User: The target is a DNA-binding NtrC family response regulator from Sphingomonas.

Its sequence is: MGQSNPIGSNTVLIVEPEALVRFDMIAFFEEREWRVYEAEDADQAMDILDQRKDIRVVLIDAMASGRMDGLKLAHYVRERFPPTLLFVVSGNAPIPQDALPQKATFLPKPFDLHRVMRQIEQSPVTP

The starting 63-residue minibinder is: MSEREKREEEIEEKMAQVIGHIPFFIPLLESTTDPEKLEQRRRFAISAIKELKKLAEELEAAQ

The two are predicted to dock like this:
């Protein structure tokens, strides 16, 4: 496979209320030349999603709040942006698989961003 | 160590961790000329500064 992804196709939205976790995630993707958007809650995330159509990956903390919680936001993303790679993150009790959106990956905290990146790289996005 | 001293140390440790991220976000330390990347870095730097301000206010209140 000799093709490289265009720089603009590596765009991630991080929805994470805990600032230090969010900054660690931002740094991880920024170091790898991703375009990174960040949100502290579901309201900020929805504003970004309304403005940006090029988001390939969304990571959502299930505890994010706003007009809807993070799990409901994950369902919203799955329904409205179907090619998006979706990761749902939780530091609390496990989320039942049937409560997750279809084709979403569950990540219990602490999680390994290198594993997340490998999964993303195995799931190429067609423009 | 008192509960107040424990709270103060927790806040100072968080401040140190936020400070550790700032060099990655401040555009003056970035050699790229890509306008989108520079704007992204500025937004993250502002977010980190806002967090530091919040932590400084919490530290002052804990004293």
């Amino acid at each position: 496979m000799g093709q490289s992804n265009p720089i603009g196709s590596n765009t991630v939205l991080i929805v994470e209320p805990e600032a230090l976790v969010r900054f660690d995630m931002i740094a991880f993707f920024e170091e790898r030349e991703w375009r990174v958007y960040e949100a502290e809650d579901a309201d900020q995330a929805m504003d970004i999603l309304d403005q940006r159509k090029d988001i390939r990956v969304v990571l959502i903390d299930a505890m994010a709040s706003g007009r809807m919680d993070g799990l409901k936001l994950a369902h919203y993303v799955r329904e409205r942006f179907p090619p998006t790679l979706l990761f749902v993150v939780s530091g609390n009790a496990p989320i039942p698989q049937d409560a997750l959106p279809q084709k979403a990956t569950f990540l219990p905290k602490p999680f390994d961003l290198h594993r997340v990146m490998r999964q993303i790289e195995q799931s190429p996005v067609t423009p | 160590m008192s509960e107040r001293e424990k709270r103060e140390e927790e806040i100072e440790e968080k401040m140190a961790q936020v400070i550790g991220h700032i060099p990655f976000f401040i555009p003056l330390l970035e050699s790229t000329t890509d306008p989108e990347k520079l704007e992204q870095r500025r937004r993250f730097a502002i977010s980190a500064i806002k967090e530091l301000k919040k932590l400084a206010e919490e530290l002052e209140a804990a004293q």

Where do they meet?

Advisor: Two binder helices cover a target helix carrying hydrophobic Leu20, Phe23 and Ile26 and acidic Asp24, Glu30 and Glu31, plus the strand from Arg35 to Glu38. All structures and binding outcomes here are predicted, not measured.

User: Binder His21 rests on target Phe23 and hydrogen-bonds to Asp24. Suppose His21→Tyr is introduced. What happens to binding?

Advisor: It is predicted to improve, making this variant the current lead. Tyr21 loses the hydrogen bond but lies across target Leu20, Phe23 and Asp24, so its larger ring probably covers the helix better. Binder Phe24 also reaches target Glu31, and binder Arg43 engages the target strand.

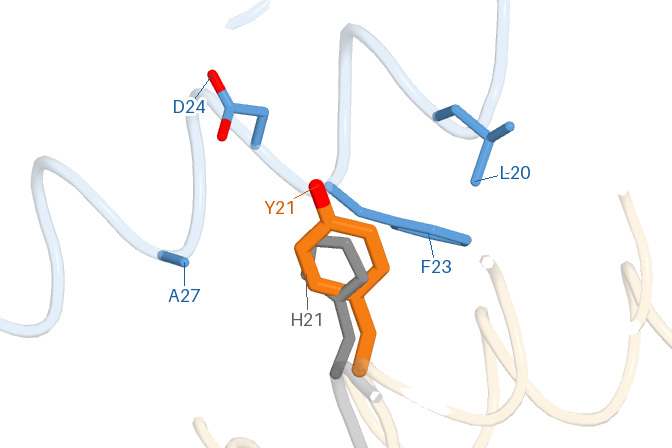
His21→Tyr is shown with the old side chain gray, the new one orange, and target Leu20, Phe23, Asp24 and Ala27 blue. The close-ups each come from a single predicted structure, whose polar contacts are dashed; a bond that most other predictions lack is treated as absent in the text.

User: Binder Phe24 touches target Ala27 and Glu31. What does Phe24→Asp do to the strength of the complex?

Advisor: Nothing notable is predicted, and the current lead keeps phenylalanine. The aspartate only grazes target Ala27, suggesting that the ring's contacts add little in this design.

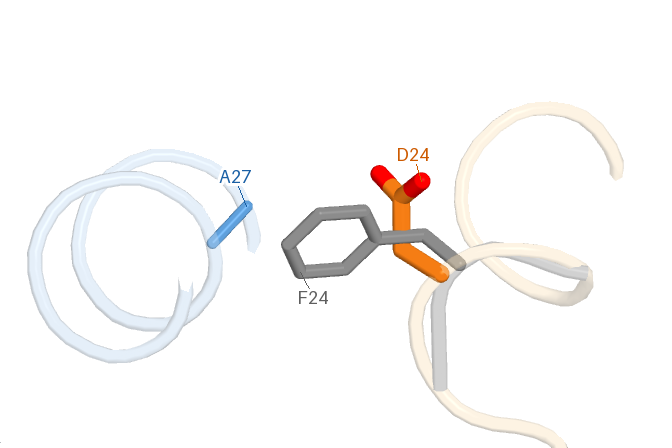
Phe24→Asp appears beside target Ala27, with the old binder overlaid on the new pose.

User: Binder Val18 sits against target Leu20 and Phe23. Does Val18→Leu push affinity up or down?

Advisor: Sharply down, in the prediction. No reliable bound arrangement emerges, so new contacts cannot be read. Leucine is also hydrophobic but longer, and may overfill a snug space.

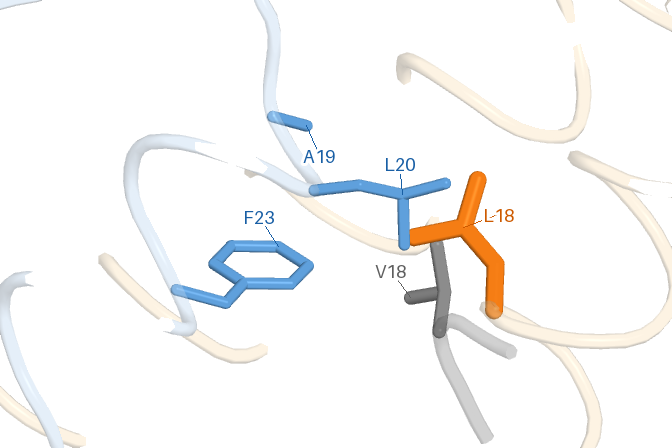
Val18→Leu is shown with target Ala19, Leu20 and Phe23.

User: Binder Glu51 contacts target Ala19 and Phe23. Is the Glu51→Leu variant worse at binding than the current lead?

Advisor: Yes, it is predicted to be far worse, and its placement is uncertain. Those nonpolar partners might seem to suit leucine, but glutamate may offer them its carbon stem while keeping its charged tip in water.

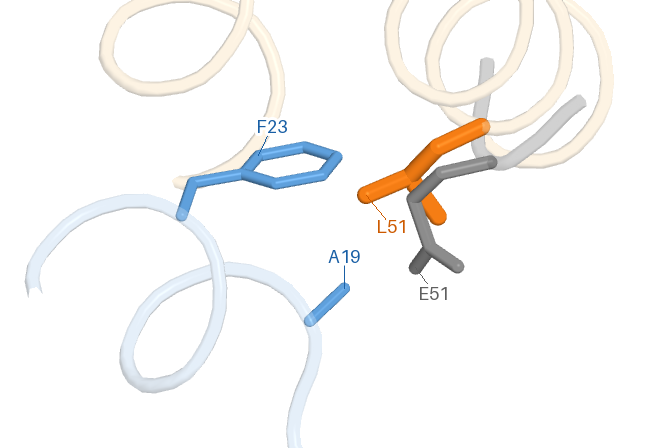
Glu51→Leu is shown with target Ala19 and Phe23.

User: Binder Tyr21 spans target Leu20, Phe23 and Asp24. Would you expect Tyr21→Gln to destabilise the complex?

Advisor: Yes, severe destabilisation is expected, with no dependable docking position. Glutamine can hydrogen-bond, but it lacks the flat ring that this surface appears to favor.

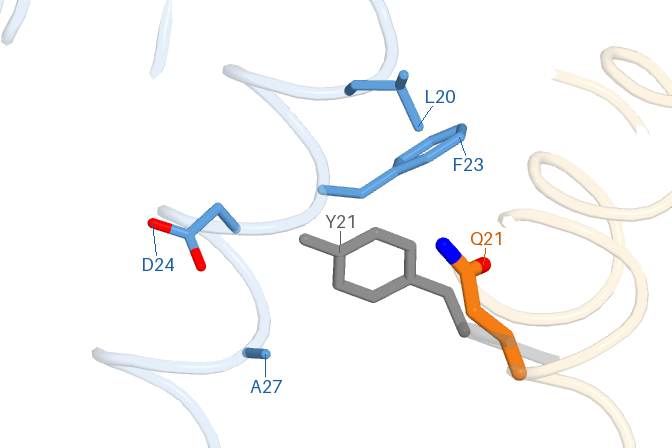
Tyr21→Gln is overlaid on the earlier pose, beside target Leu20, Phe23, Asp24 and Ala27.

User: Binder Glu12, in the first helix, has no lasting contact with the target. What happens to binding with Glu12→Leu?

Advisor: It is predicted to improve, and the substitution joins Tyr21 in the current lead. Leu12 also stays off the target, but the pose shifts. Binder Arg43 gains a salt bridge to target Glu38 and binder Phe44 meets target Phe23, while binder Lys37 loses its bridge to target Glu33. The benefit seems indirect, perhaps through how the binder's helices settle.

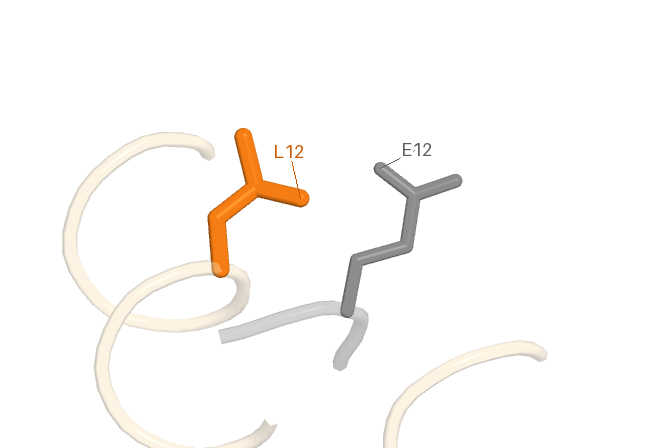
Glu12→Leu is shown with no target residue close enough to draw.

User: Binder Pro27 also lacks a steady target contact. What does Pro27→Ser do to the strength of the complex?

Advisor: It greatly strengthens the modelled complex and is carried into the current lead. Ser27 makes no steady contact either, but binder Leu28 now meets target Glu30, and binder Asp34 and Lys37 engage target Arg35, the former through a salt bridge. The contacts just gained by binder Arg43 and Phe44 disappear. Proline cannot donate a backbone hydrogen bond, so replacing it may relax the first helix.

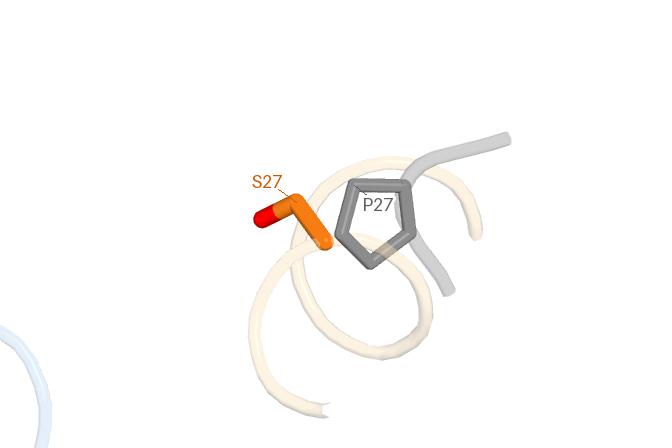
Pro27→Ser is shown with no target residue within drawing range.

User: Binder Leu28 now leans on target Glu30. In your view, does Leu28→Val move affinity up or down?

Advisor: Predicted affinity goes far down. Val28 has no steady target contact, and binder Lys37 leaves target Arg35, although other contacts form. Valine is probably too short here, and is also less suited to helices.

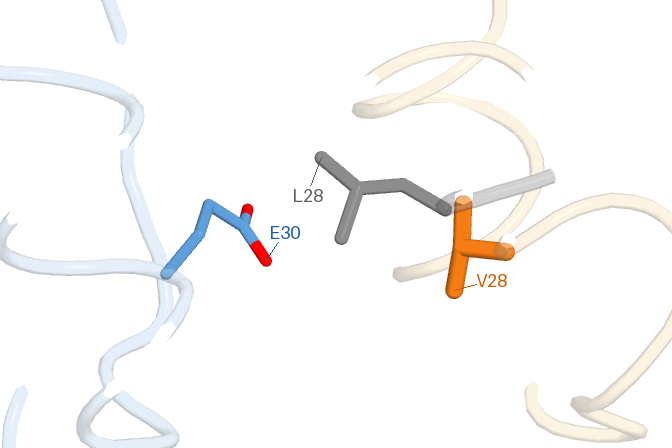
Leu28→Val is shown with target Glu30.

User: Binder Ala48, in the second helix, lies against target Phe23. Does the Ala48→Ser variant bind worse than the current lead?

Advisor: Yes, much worse by prediction. Ser48 still touches target Phe23, but binder Ser47 loses its hydrogen bond to target Arg22. Burying a hydroxyl against the nonpolar ring may be costly.

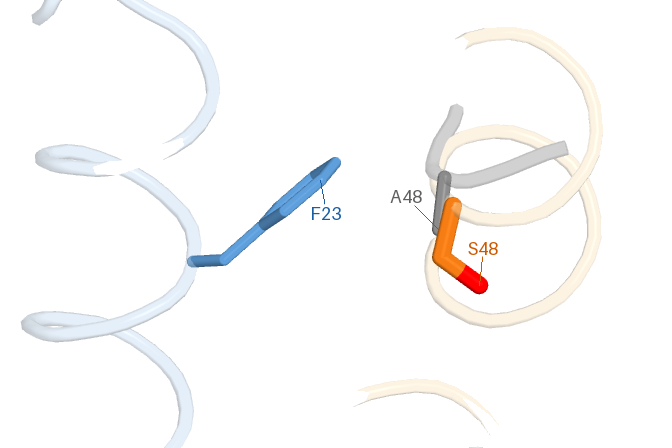
Ala48→Ser is shown with target Phe23.

User: Binder Phe25 nestles against target Phe23 and Ile26. Would you expect Phe25→Gln to destabilise the complex?

Advisor: Yes, the computed complex is far less stable. Gln25 has no lasting hold on the target, binder Tyr21 leaves target Leu20, and binder Asp34 loses its salt bridge. New hydrogen bonds to the target backbone elsewhere apparently cannot replace the hydrophobic packing.

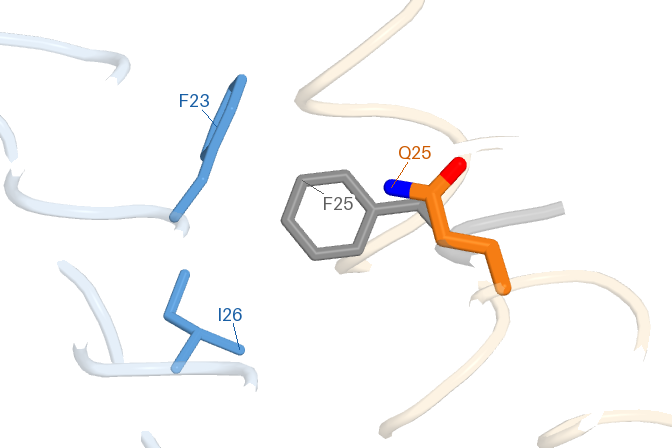
Phe25→Gln is shown with target Phe23 and Ile26.

User: Binder Gln40 touches target Tyr37. Suppose Gln40→Leu is introduced. How does binding respond?

Advisor: It is predicted to weaken. Leu40 instead contacts target Ile26, Glu30 and Glu38, while binder Phe44 loses target Ile26 and binder Arg41 loses its salt bridge to target Glu30. Leucine may compete with its neighbours for the same surface.

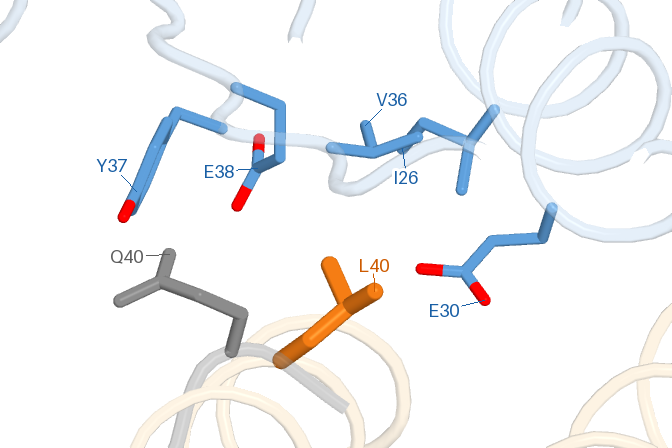
Gln40→Leu is shown with target Ile26, Glu30, Val36, Tyr37 and Glu38.

User: Binder Phe44 covers target Ile26, Glu30, Val36 and Glu38. What does Phe44→Met do to the complex?

Advisor: It greatly weakens predicted binding. Met44 keeps those partners except Glu30, and binder Glu51 slips off target Phe23. A flexible chain probably fills the space between the target's helix and strand less well than a ring.

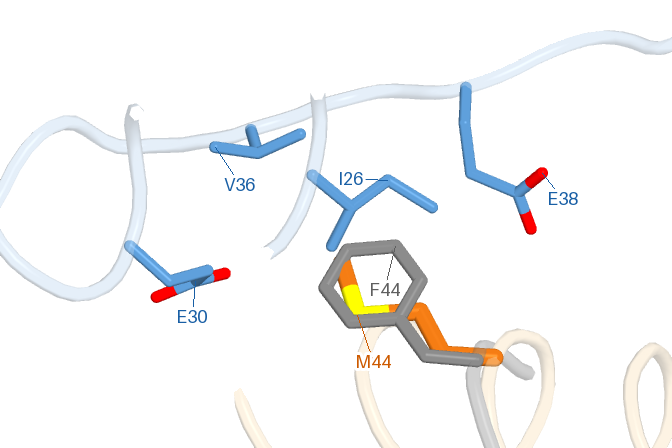
Phe44→Met is shown with target Ile26, Glu30, Val36 and Glu38.

User: Binder Tyr21 now touches target Ala27 as well as Leu20, Phe23 and Asp24. Does Tyr21→Ala send affinity up or down?

Advisor: Steeply down, according to the prediction, which cannot place the binder with confidence. As with glutamine, losing the broad aromatic surface is the likely cause.

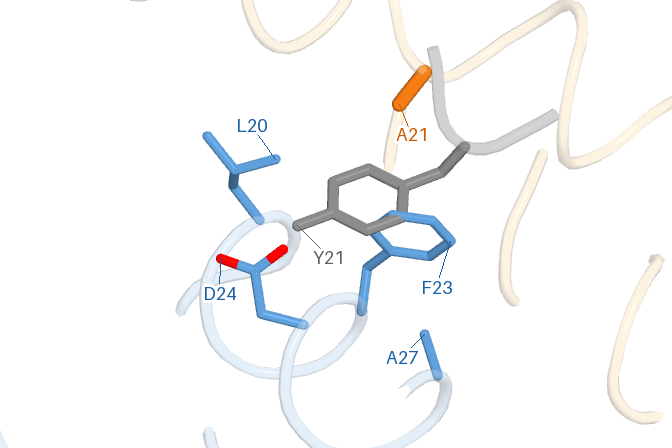
Tyr21→Ala is shown with target Leu20, Phe23, Asp24 and Ala27.

User: Binder Phe44 bridges the target's helix and strand around Ile26 and Val36. Is the Phe44→Ile variant worse at binding than the current lead?

Advisor: Yes, it is modelled as far worse. The pose shifts, putting Ile44 on target Arg22 and Phe23 and taking binder Tyr21 off target Phe23 and Asp24. Together with methionine, this suggests that the position needs phenylalanine's size and shape as well as its hydrophobicity.

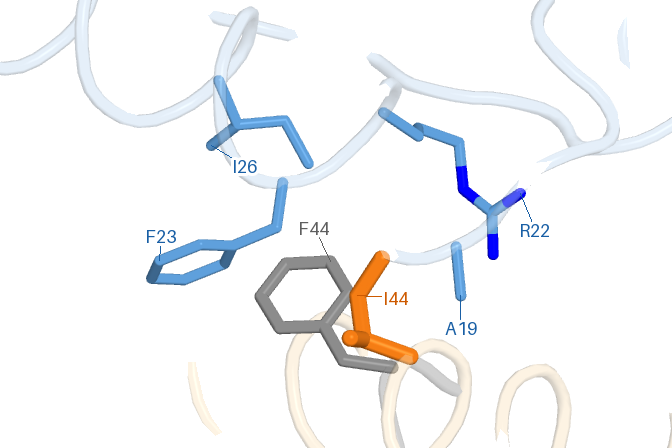
Phe44→Ile appears beside target Ala19, Arg22, Phe23 and Ile26, with the old binder overlaid on the new pose.

User: Binder Gln17 rests on target Leu20. Would you expect Gln17→His to destabilise the complex?

Advisor: Yes, a less stable complex is expected. His17 still touches target Leu20, so the contacts do not explain the loss.

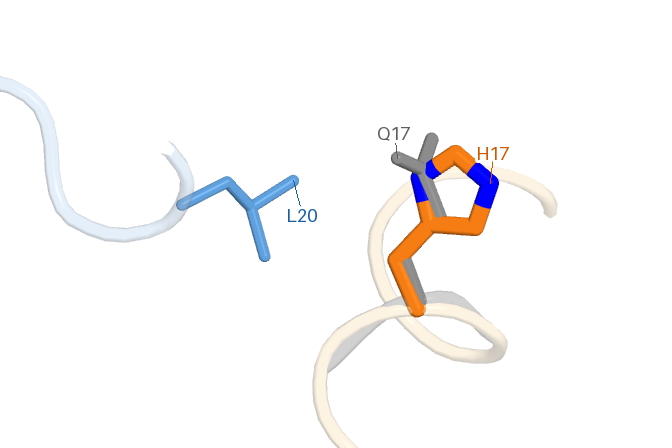
Gln17→His is shown with target Leu20.

User: Binder Phe24 now lies across target Ala27, Glu30 and Glu31. Suppose Phe24→Glu is introduced. What happens to binding?

Advisor: It is predicted to weaken greatly. Glu24 makes no steady contact, and binder Lys37, Gln40 and Ser47 lose packing against the target. Repulsion from the target's glutamates may contribute, yet aspartate is tolerated in the earlier design. The ring may matter more now that it also reaches target Glu30.

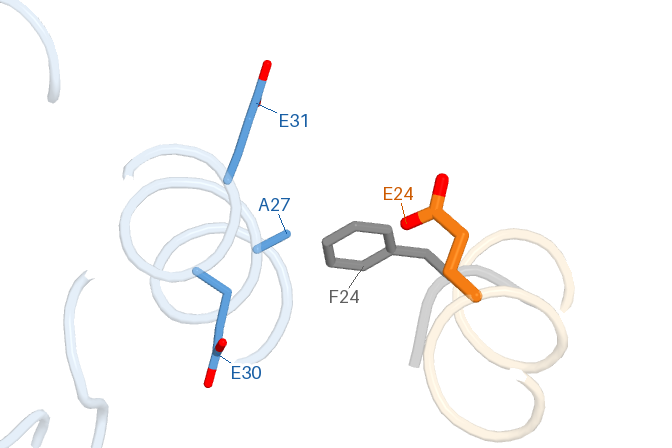
Phe24→Glu is shown with target Ala27, Glu30 and Glu31.

User: Which design comes out best overall?

Advisor: The one carrying Glu12→Leu + His21→Tyr + Pro27→Ser. It has a confidently modelled interface and is predicted to bind far better than the start.

Its sequence is: MSEREKREEEILEKMAQVIGYIPFFISLLESTTDPEKLEQRRRFAISAIKELKKLAEELEAAQ

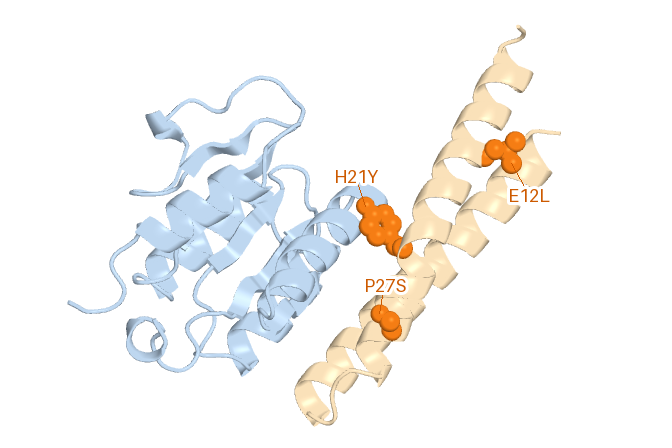
The whole final complex shows the target in pale blue, the binder in pale orange, and side chains that differ from the start as orange spheres.

User: What does this target want from a binder?

Advisor: The predictions favor aromatic binder residues: Tyr21 across target Leu20 and Phe23, Phe25 on target Phe23 and Ile26, Phe44 between the target's helix and strand and, in the final design, Phe24 by target Ala27. They also favor compact, nonpolar binder Val18 and Ala48 against target Phe23, and binder Leu28 reaching target Glu30.

Around that core, they favor keeping binder Gln17, Gln40 and Glu51. Salt bridges link binder Asp34 and Glu36 to target Arg35, and binder Arg41 to target Glu30, though no variant tests these directly. Away from the interface, leucine is preferred to glutamate at binder position 12, and serine to proline at 27.

They argue against removing the core rings, enlarging Val18, shortening Leu28, making Ala48 polar, or assuming that leucine will improve on a polar residue already touching the target.